# Nanobody substitutions against an enterobacterial Hpt domain-containing protein

The target was an Hpt domain-containing protein from Enterobacterales.

Target sequence: MSDPSFFQRFYVALEAYLQQAETEVRNGNLSAACKIAHKMLGLCQLFGTAEQTALCEQAENSQSLPNLRMILGDLRKMLTDNKSDRQ

Starting nanobody, numbered sequentially along the chain: QVQLQESGGGLVQAGGSLRLSCAASGSISRINDMGWYRQAPGKQRELLASITSTARTIYADSVKDRFTISRDNAKNTVYLQINSLKPEDTAVYYCNSDEVFFGALIGDYWGQGTQVTVSS

In silico complex, binder last:
């Protein structure tokens, strides 16, 4: 975990999925957004923090668009903060 | 680039089982998610099951008690065990994966499909 470009690549990939999930929520597609959260969880279980992983799991299990939107918002805040801490 | 090759389809009697396989090959960076879809004539393609490299799974409600997805990361291969088959399971079954290169989502790949036909 000493390669800064490794962390940058992880956050770029996670950001790409997050953007897709946010789009599906805006489009009202709960099932599609949860599938993307499933993909995010896979990355976080390999490379993420425990907090990132927990939020992705909550997103994957979401049963409503308002709740999922809130969880994705928490994820976005965390990704912004983590990028700053690592740079 | 990733190529996906499905196998294991065929004709089976109702109540029977099949095991579908999908192997990824080619110039592979990292496959994050592998999954199975199906499409019957005149219907939309539907997600059946998906599995991450850490073995986290999701299933469509319609199949969760009859289908099991598994994955061999060393072989970049995903399997779908389909049990208690019904005529309504007749469809073309497609393998799907996405690929990430650290820094970007770089691919979304589909196999050519394998026909499953369930006779009553």
């Amino acid at each position: 975990m000493s390669d800064p470009s490794f962390f940058q690549r992880f956050y770029v990939a996670l950001e790409a999925y997050l953007q897709q999930a946010e789009t599906e929520v805006r489009n009202g597609n709960l099932s599609a957004a949860c599938k993307i959260a499933h993909k995010m969880l896979g990355l976080c279980q390999l490379f993420g923090t425990a907090e990132q992983t927990a939020l992705c799991e909550q997103a994957e299990n979401s049963q409503s668009l308002p709740n999922l939107r809130m969880i994705l918002g928490d994820l976005r805040k965390m990704l912004t903060d983590n990028k700053s801490d690592r740079q | 680039q990733v190529q996906l090759q499905e196998s294991g389809g065929g004709l089976v009697q109702a109540g029977g089982s099949l095991r579908l396989s999908c192997a990824a090959s080619g110039s592979i960076s990292r496959i994050n998610d592998m999954g199975w879809y199906r499409q019957a004539p005149g219907k939309q393609r539907e997600l059946l099951a998906s599995i991450t490299s850490t073995a986290r799974t999701i299933y469509a409600d319609s199949v969760k008690d009859r289908f099991t997805i598994s994955r061999d990361n060393a072989k970049n291969t995903v399997y779908l065990q389909i049990n208690s088959l019904k005529p309504e399971d007749t469809a073309v079954y497609y393998c799907n994966s996405d690929e990430v290169f650290f820094g970007a989502l770089i691919g979304d790949y589909w196999g050519q499909g394998t026909q499953v036909t369930v006779s009553s």

All structures and binding effects were predicted by computation, and none was measured experimentally.

## 1. Position 52

Predicted binding verdict for T to S at position 52 of the binder: worsened. The substitution removed a methyl group in CDR2 while keeping the hydroxyl. Neither sequence had a reliable placement on the target, so contacts could not explain the difference. The starting sequence remained the working design.

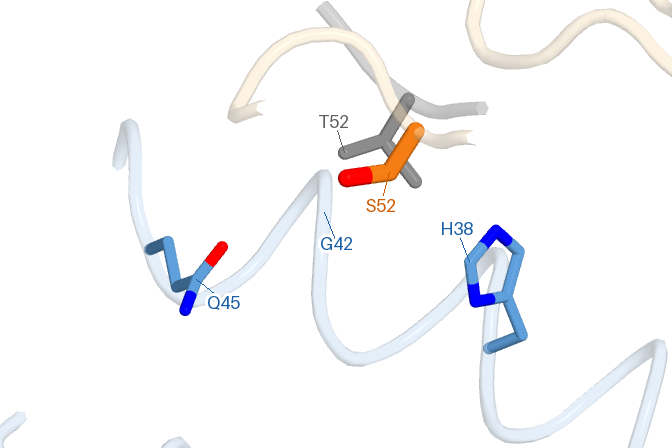
T to S at position 52 near target H38, G42 and Q45, with the old side chain gray, the new one orange and target residues blue. Throughout, dashed lines are the polar contacts of just the one model drawn; the discussion ignores those that don't recur across predictions.

## 2. Positions 30 and 58

Together, R to I at position 30 and I to R at position 58 were expected to weaken binding. The pair removed a positive charge from CDR1 and introduced one in CDR2. The binding geometry stayed uncertain, leaving no contacts to interpret, and neither substitution was kept.

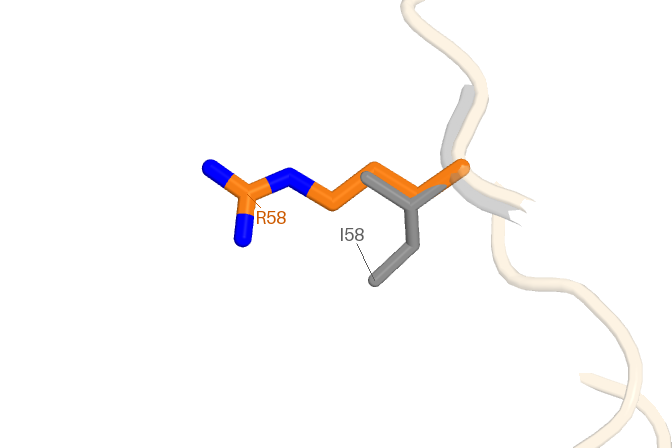
I to R at position 58, with the old binder overlaid on the new pose and no target residue close enough to draw.

## 3. Positions 98, 102 and 103

According to the structural model, D to E at position 98, F to L at position 102 and G to P at position 103 decreased binding. These lengthened an acid, removed an aromatic ring and constrained the backbone of CDR3. With no dependable complex before or after, the cause was unresolved, and the set was discarded.

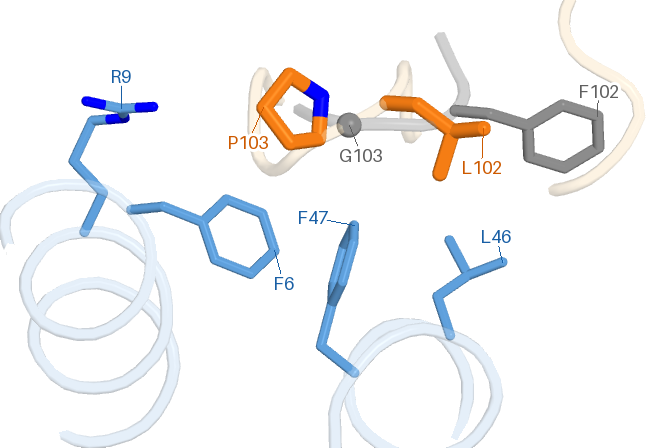
F to L at position 102 and G to P at position 103 near target F6, R9, L46 and F47, with the old binder overlaid on the new pose.

## 4. Positions 30 and 54

R to L at position 30 with T to L at position 54 likely made a much tighter binder, and a well-defined complex appeared for the first time. Binder L30, in CDR1, lay against target L46 and F47, while binder L54, in CDR2, met target Q45 and L46. Covering this nonpolar patch with leucines plausibly anchored the nanobody, although their separate contributions were unknown. The variant became the working design.

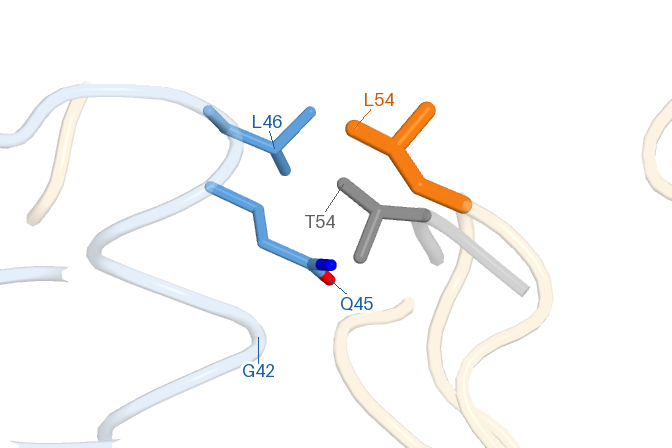
T to L at position 54 beside target G42, Q45 and L46.

## 5. Position 105

Predicted verdict for L to G at position 105: binding worsened greatly. Binder L105, in CDR3, had only grazed target A13, yet the glycine variant could not be placed reliably. So marginal a contact did not explain the loss. Added flexibility may have mattered in this particular version of the loop, and leucine was retained.

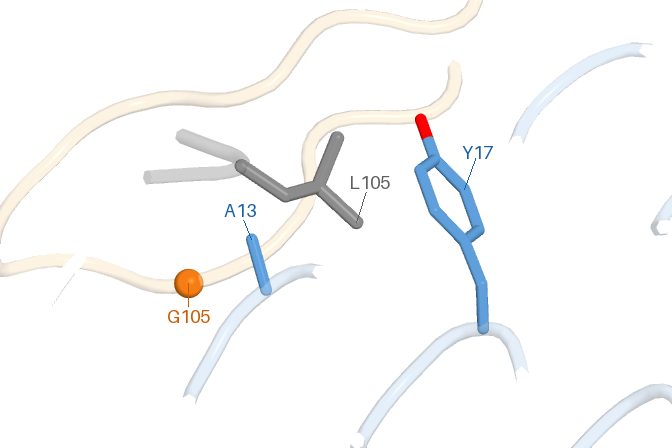
L to G at position 105, overlaid on the earlier pose near target A13 and Y17.

## 6. Position 33

D to I at position 33 was expected to leave binding about unchanged. Binder D33, in CDR1, had formed a salt bridge with target K35 and rested against K39; isoleucine kept only the K39 contact. Binder N32 also lost its hydrogen bond to target Y17, and binder S50 and T52 lost their packing with target K35 and H38, respectively. The salt bridge thus seemed dispensable here, perhaps offset by nonpolar contact with the lysine chain. The working design kept D33.

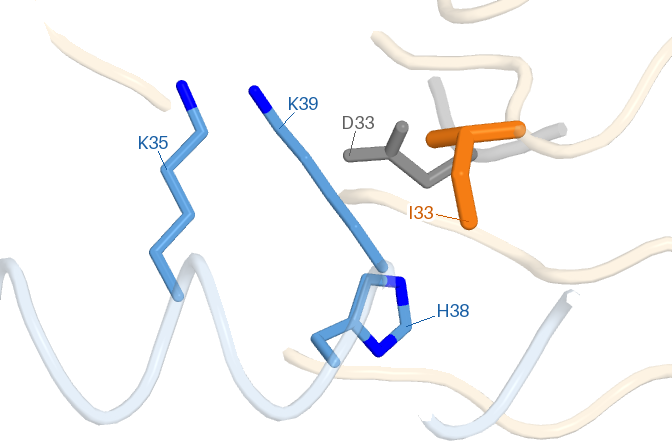
D to I at position 33 beside target K35, H38 and K39.

## 7. Positions 53 and 58

In the model, S to G at position 53 with I to D at position 58 sharply decreased binding and left the docking uncertain. Within CDR2, S53 had merely brushed target L46, whereas I58 had nestled against target K35, H38 and E60. Aspartate offered less nonpolar surface and may have been repelled by E60, though glycine could also have loosened the loop. Both were dropped.

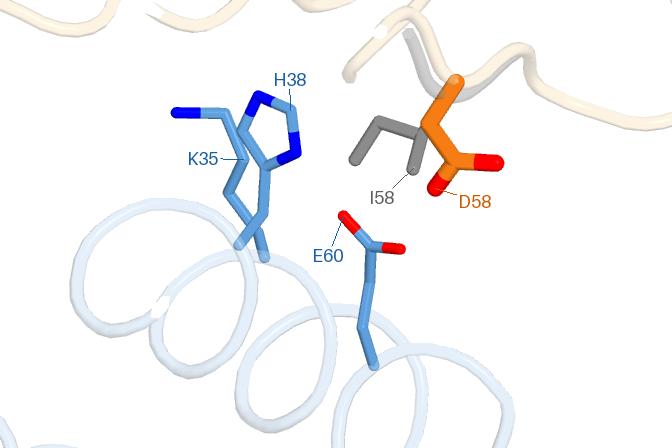
I to D at position 58, overlaid on the earlier pose near target K35, H38 and E60.

## 8. Positions 52, 98 and 104

T to S at position 52, D to E at position 98 and A to S at position 104 likely made a much looser binder, without a settled orientation. Binder T52 had contacted target H38 and G42 and hydrogen-bonded to Q45. Binder D98 had lain against target Y17 and K39, forming a hydrogen bond and a salt bridge, respectively, while binder A104 had no persistent contact. The first two substitutions preserved the polar groups, suggesting that shape and reach mattered too. None was adopted.

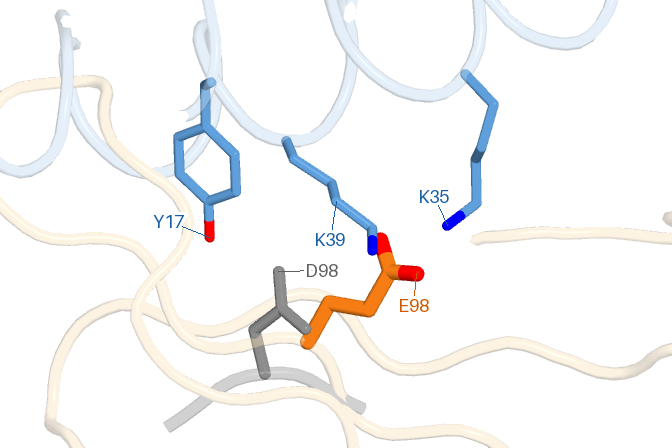
D to E at position 98, overlaid on the earlier pose near target Y17, K35 and K39.

## 9. Position 58

Predicted verdict for I to P at position 58: binding worsened greatly, and the complex was no longer well defined. Proline probably could not reproduce the fit of isoleucine against target K35, H38 and E60. It also lacks a backbone amide hydrogen and may have distorted the strand leaving CDR2. This single substitution showed that the position was sensitive, and I58 stayed.

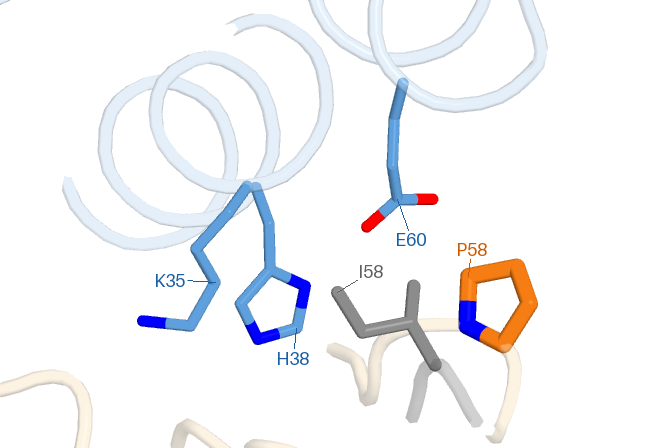
I to P at position 58, overlaid on the earlier pose near target K35, H38 and E60.

## 10. Positions 32 and 103

N to V at position 32 with G to F at position 103 was expected to weaken binding severely. Binder N32, in CDR1, had sat against target G42 and hydrogen-bonded to Y17 and the backbone of K39 and L43. A valine side chain cannot make such bonds. Binder G103 had only skimmed target R9, and a ring there may have crowded CDR3. Either change could explain why the variant lacked a reliable placement, and both were discarded.

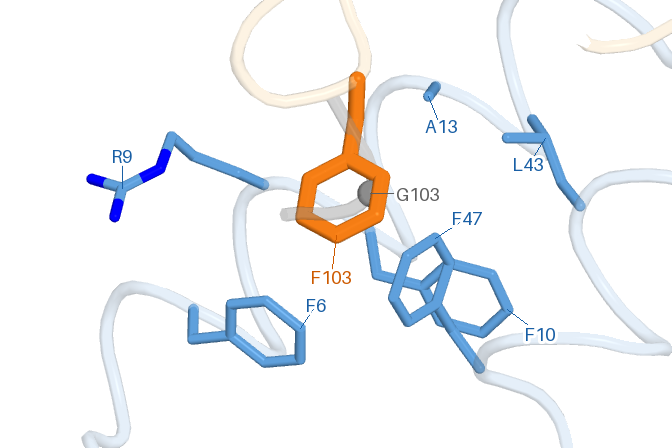
G to F at position 103 near target F6, R9, F10 and F47.

## 11. Position 100

According to the model, V to P at position 100 greatly decreased binding. Binder V100 had made a hydrophobic contact with target L43, whereas the variant had no trustworthy bound geometry. Proline is also largely nonpolar, so its restriction of the CDR3 backbone was a plausible cause. Valine was retained.

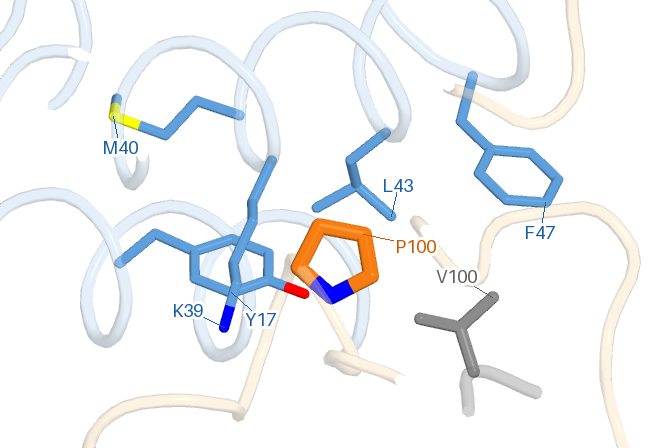
V to P at position 100, overlaid on the earlier pose near target Y17, L43 and F47.

## 12. Positions 33, 54 and 98

D to S at position 33, L to V at position 54 and D to W at position 98 likely made a far looser binder, with no clear docking. The set removed the acids paired with target K35 and K39 and shortened the side chain covering target Q45 and L46. Since step 6 had tolerated losing binder D33, a bulky tryptophan at the polar site by target Y17 and K39 was a reasonable but unproven suspect. The working design was unchanged.

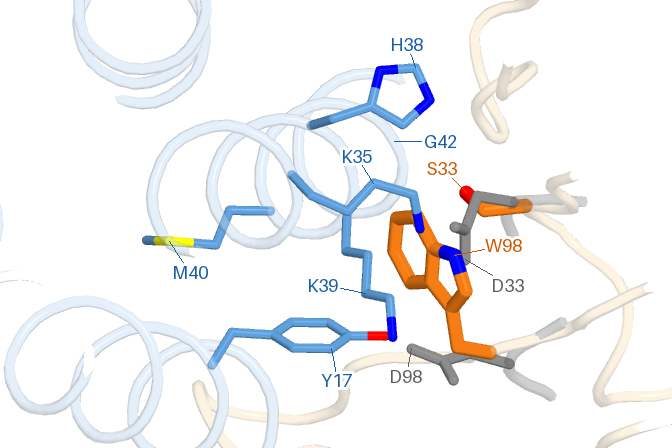
D to S at position 33 and D to W at position 98, overlaid on the earlier pose near target Y17, K35 and K39.

## 13. Position 30

Predicted verdict for L to V at position 30: binding improved. Binder L30 had pressed against target L46 and F47, whereas valine only grazed L46. Meanwhile, binder V100 gained contact with target F47, and binder L54 lost contact with target L46. The smaller side chain may have let CDR3 settle against the hydrophobic patch, although the contacts alone did not establish this. V30 entered the working design.

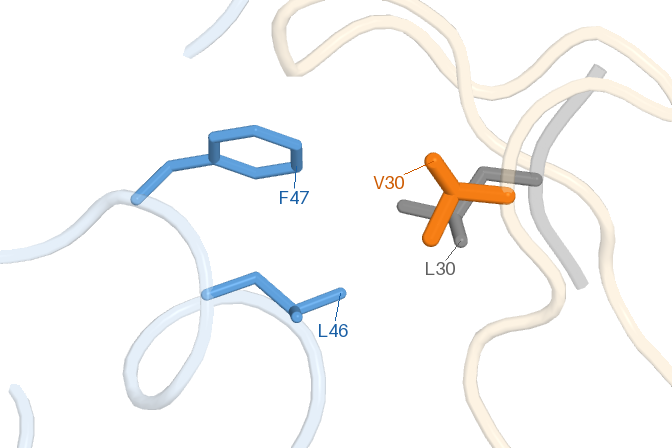
L to V at position 30 beside target L46 and F47.

## 14. Positions 53, 56 and 98

S to V at position 53, R to H at position 56 and D to Y at position 98 were expected to weaken binding greatly, and no dependable complex emerged. Binder R56, in CDR2, had lain along target L41, E57 and E60, forming salt bridges with the glutamates and a hydrogen bond to N61. Histidine, shorter and mostly neutral, probably could not replace it. Tyrosine also removed the charge facing target K39, while binder S53 had offered only marginal contact with target L46. The effects were inseparable, and the set was rejected.

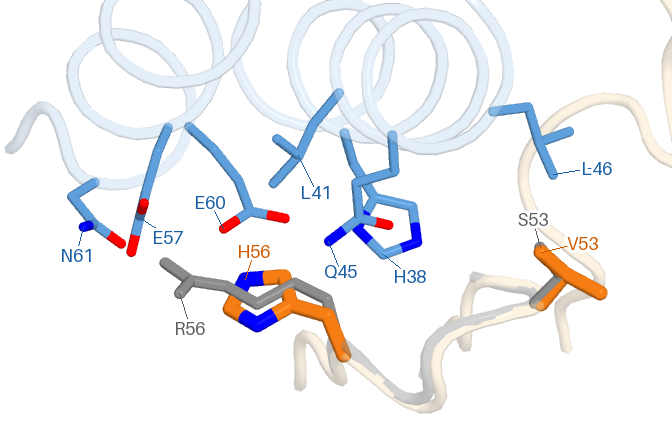
R to H at position 56 and S to V at position 53, overlaid on the earlier pose near target L46, E57, E60 and N61.

## 15. Positions 33, 52 and 104

In the model, D to V at position 33, T to Q at position 52 and A to E at position 104 strongly decreased binding and left the orientation unresolved. Binder D33 had by now been paired with both target K35 and K39. Binder T52 had fitted against target H38 and G42 while bonding to Q45, a space that glutamine may have overfilled. Binder A104 had touched target R9, but any attraction between glutamate and that arginine did not rescue the set. None was kept.

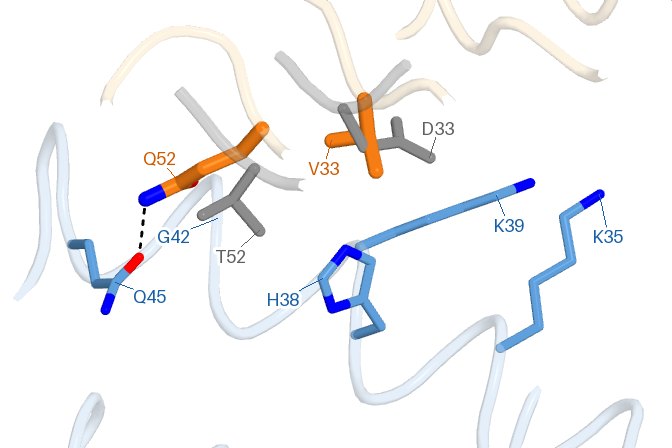
T to Q at position 52 and D to V at position 33 near target K35, H38, K39 and Q45.

## 16. Positions 54, 102 and 105

L to H at position 54, F to V at position 102 and L to G at position 105 likely made a tighter binder. Binder L54 had contacted only target Q45; histidine covered Q45 and L46 and hydrogen-bonded to the Q45 backbone, plausibly because its ring offers both a flat face and polar nitrogens. Binder F102 and L105 had touched target F6 and Y17, respectively, but their replacements made no lasting contact.

Instead, binder F101 reached target F6, and binder V100 moved from target F47 to Y17. Binder V30 gained target F47, while binder A104 left target R9. This redistribution may explain why G105, damaging alone in step 5, was accommodated here. All three substitutions entered the working design, with none individually credited.

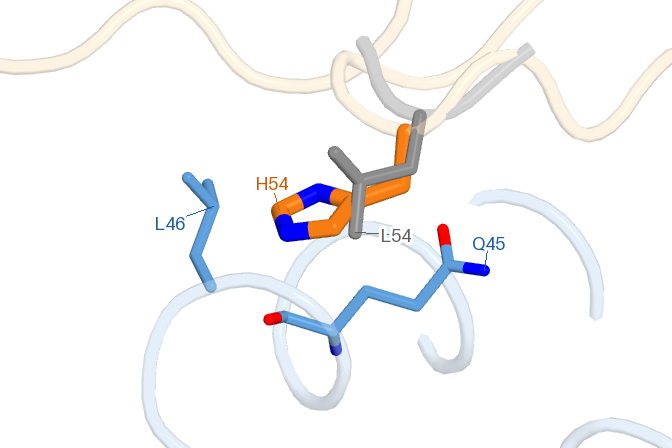
L to H at position 54 beside target Q45 and L46.

## 17. Positions 50 and 58

Predicted verdict for S to R at position 50 with I to L at position 58: binding worsened greatly, with no reliable placement. Binder S50, in CDR2, had hydrogen-bonded to target K35 and H38 and lain against H38. Arginine probably brought excess bulk and positive charge beside the lysine. Leucine, with its different branching, may also have fitted target K35, H38 and E60 less well. Neither was adopted.

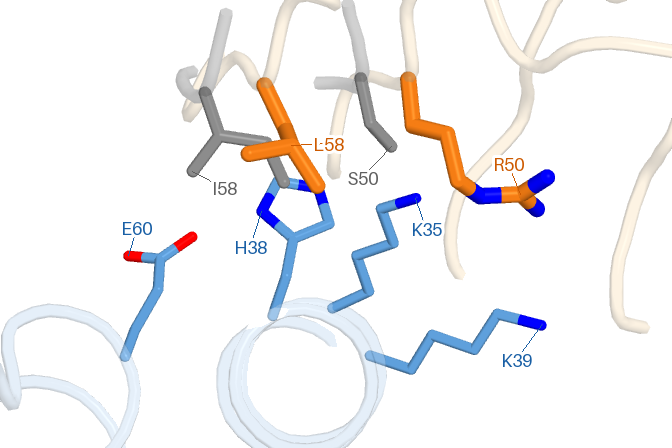
S to R at position 50 and I to L at position 58 near target K35, H38, K39 and E60.

## 18. Positions 50, 54 and 98

S to A at position 50, H to N at position 54 and D to N at position 98 were expected to weaken binding severely. Alanine removed the hydroxyl facing target K35 and H38, and asparagine at 54 removed the ring covering target Q45 and L46. Asparagine at 98 could in principle still bond to target Y17 but could not form the salt bridge with K39. These modest changes may have acted cumulatively to leave the complex ill defined, and all were discarded.

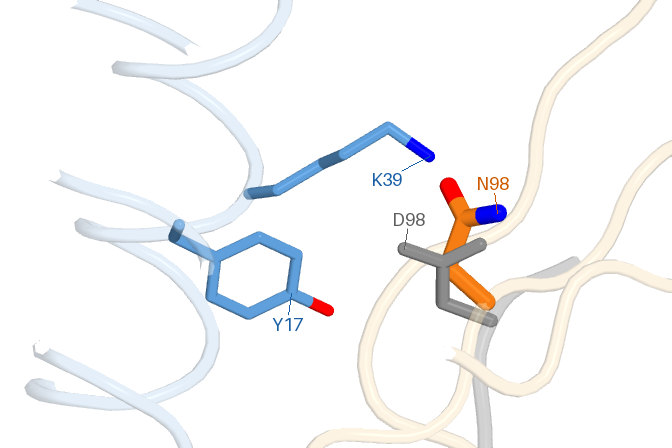
D to N at position 98, overlaid on the earlier pose near target Y17 and K39.

## 19. Positions 50, 96 and 101

According to the model, S to R at position 50, N to Y at position 96 and F to M at position 101 greatly decreased binding and left no dependable geometry. Binder F101, in CDR3, had lain among target F6, R9, F10 and F47, a largely aromatic site that flexible methionine may have suited poorly. Binder N96 had only brushed target K39. Because arginine at 50 had also featured in step 17, the loss could not be assigned to methionine. The working design stood.

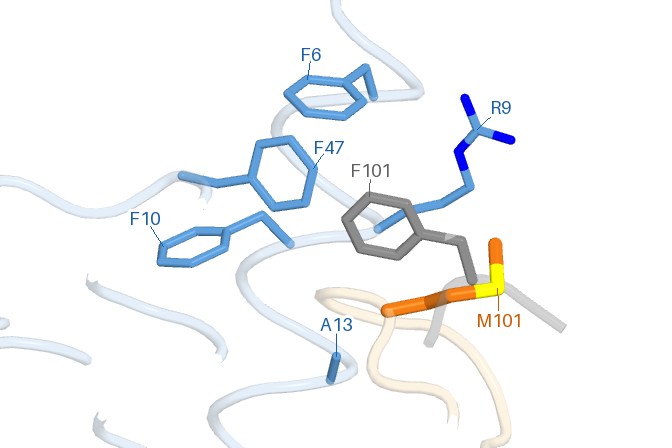
F to M at position 101, overlaid on the earlier pose near target F6, R9, F10 and F47.

## Final design and interface preferences

The best design came from step 16 and carried V30, H54, V102 and G105. It had a confidently modelled interface and was predicted to bind far better than the starting nanobody.

Final sequence: QVQLQESGGGLVQAGGSLRLSCAASGSISVINDMGWYRQAPGKQRELLASITSHARTIYADSVKDRFTISRDNAKNTVYLQINSLKPEDTAVYYCNSDEVFVGAGIGDYWGQGTQVTVSS

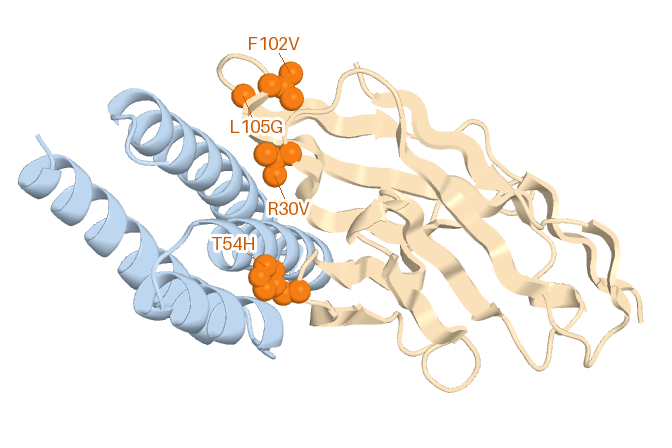
The final complex, with the target pale blue, the binder pale orange and side chains differing from the start shown as orange spheres.

The predictions favored nonpolar coverage of the target's helical face. Binder F101 supplied a ring for target F6, F10 and F47, while binder V100 and I106 supplied aliphatic contacts around target A13, Y17 and L43. Near target Q45, L46 and F47, valine was preferred to leucine at binder position 30, and the best design had a hydrogen-bonding ring at 54.

The polar part of the modelled interface matched charge and reach. Binder R56 met target E57, E60 and N61, and binder D98 linked target Y17 and K39. Small polar side chains at binder positions 32, 50 and 52 bonded to the target around K35 to Q45. Binder I58 and framework L47 lay against target K35, where the charge of binder D33 appeared negotiable.

The predictions disfavored proline at binder positions 58 and 100, and every tested variant that replaced S50, T52, R56, I58 or D98, although most of that evidence came from combined substitutions. Glycine at 105 was favored only alongside other changes, so it would be best avoided in isolation.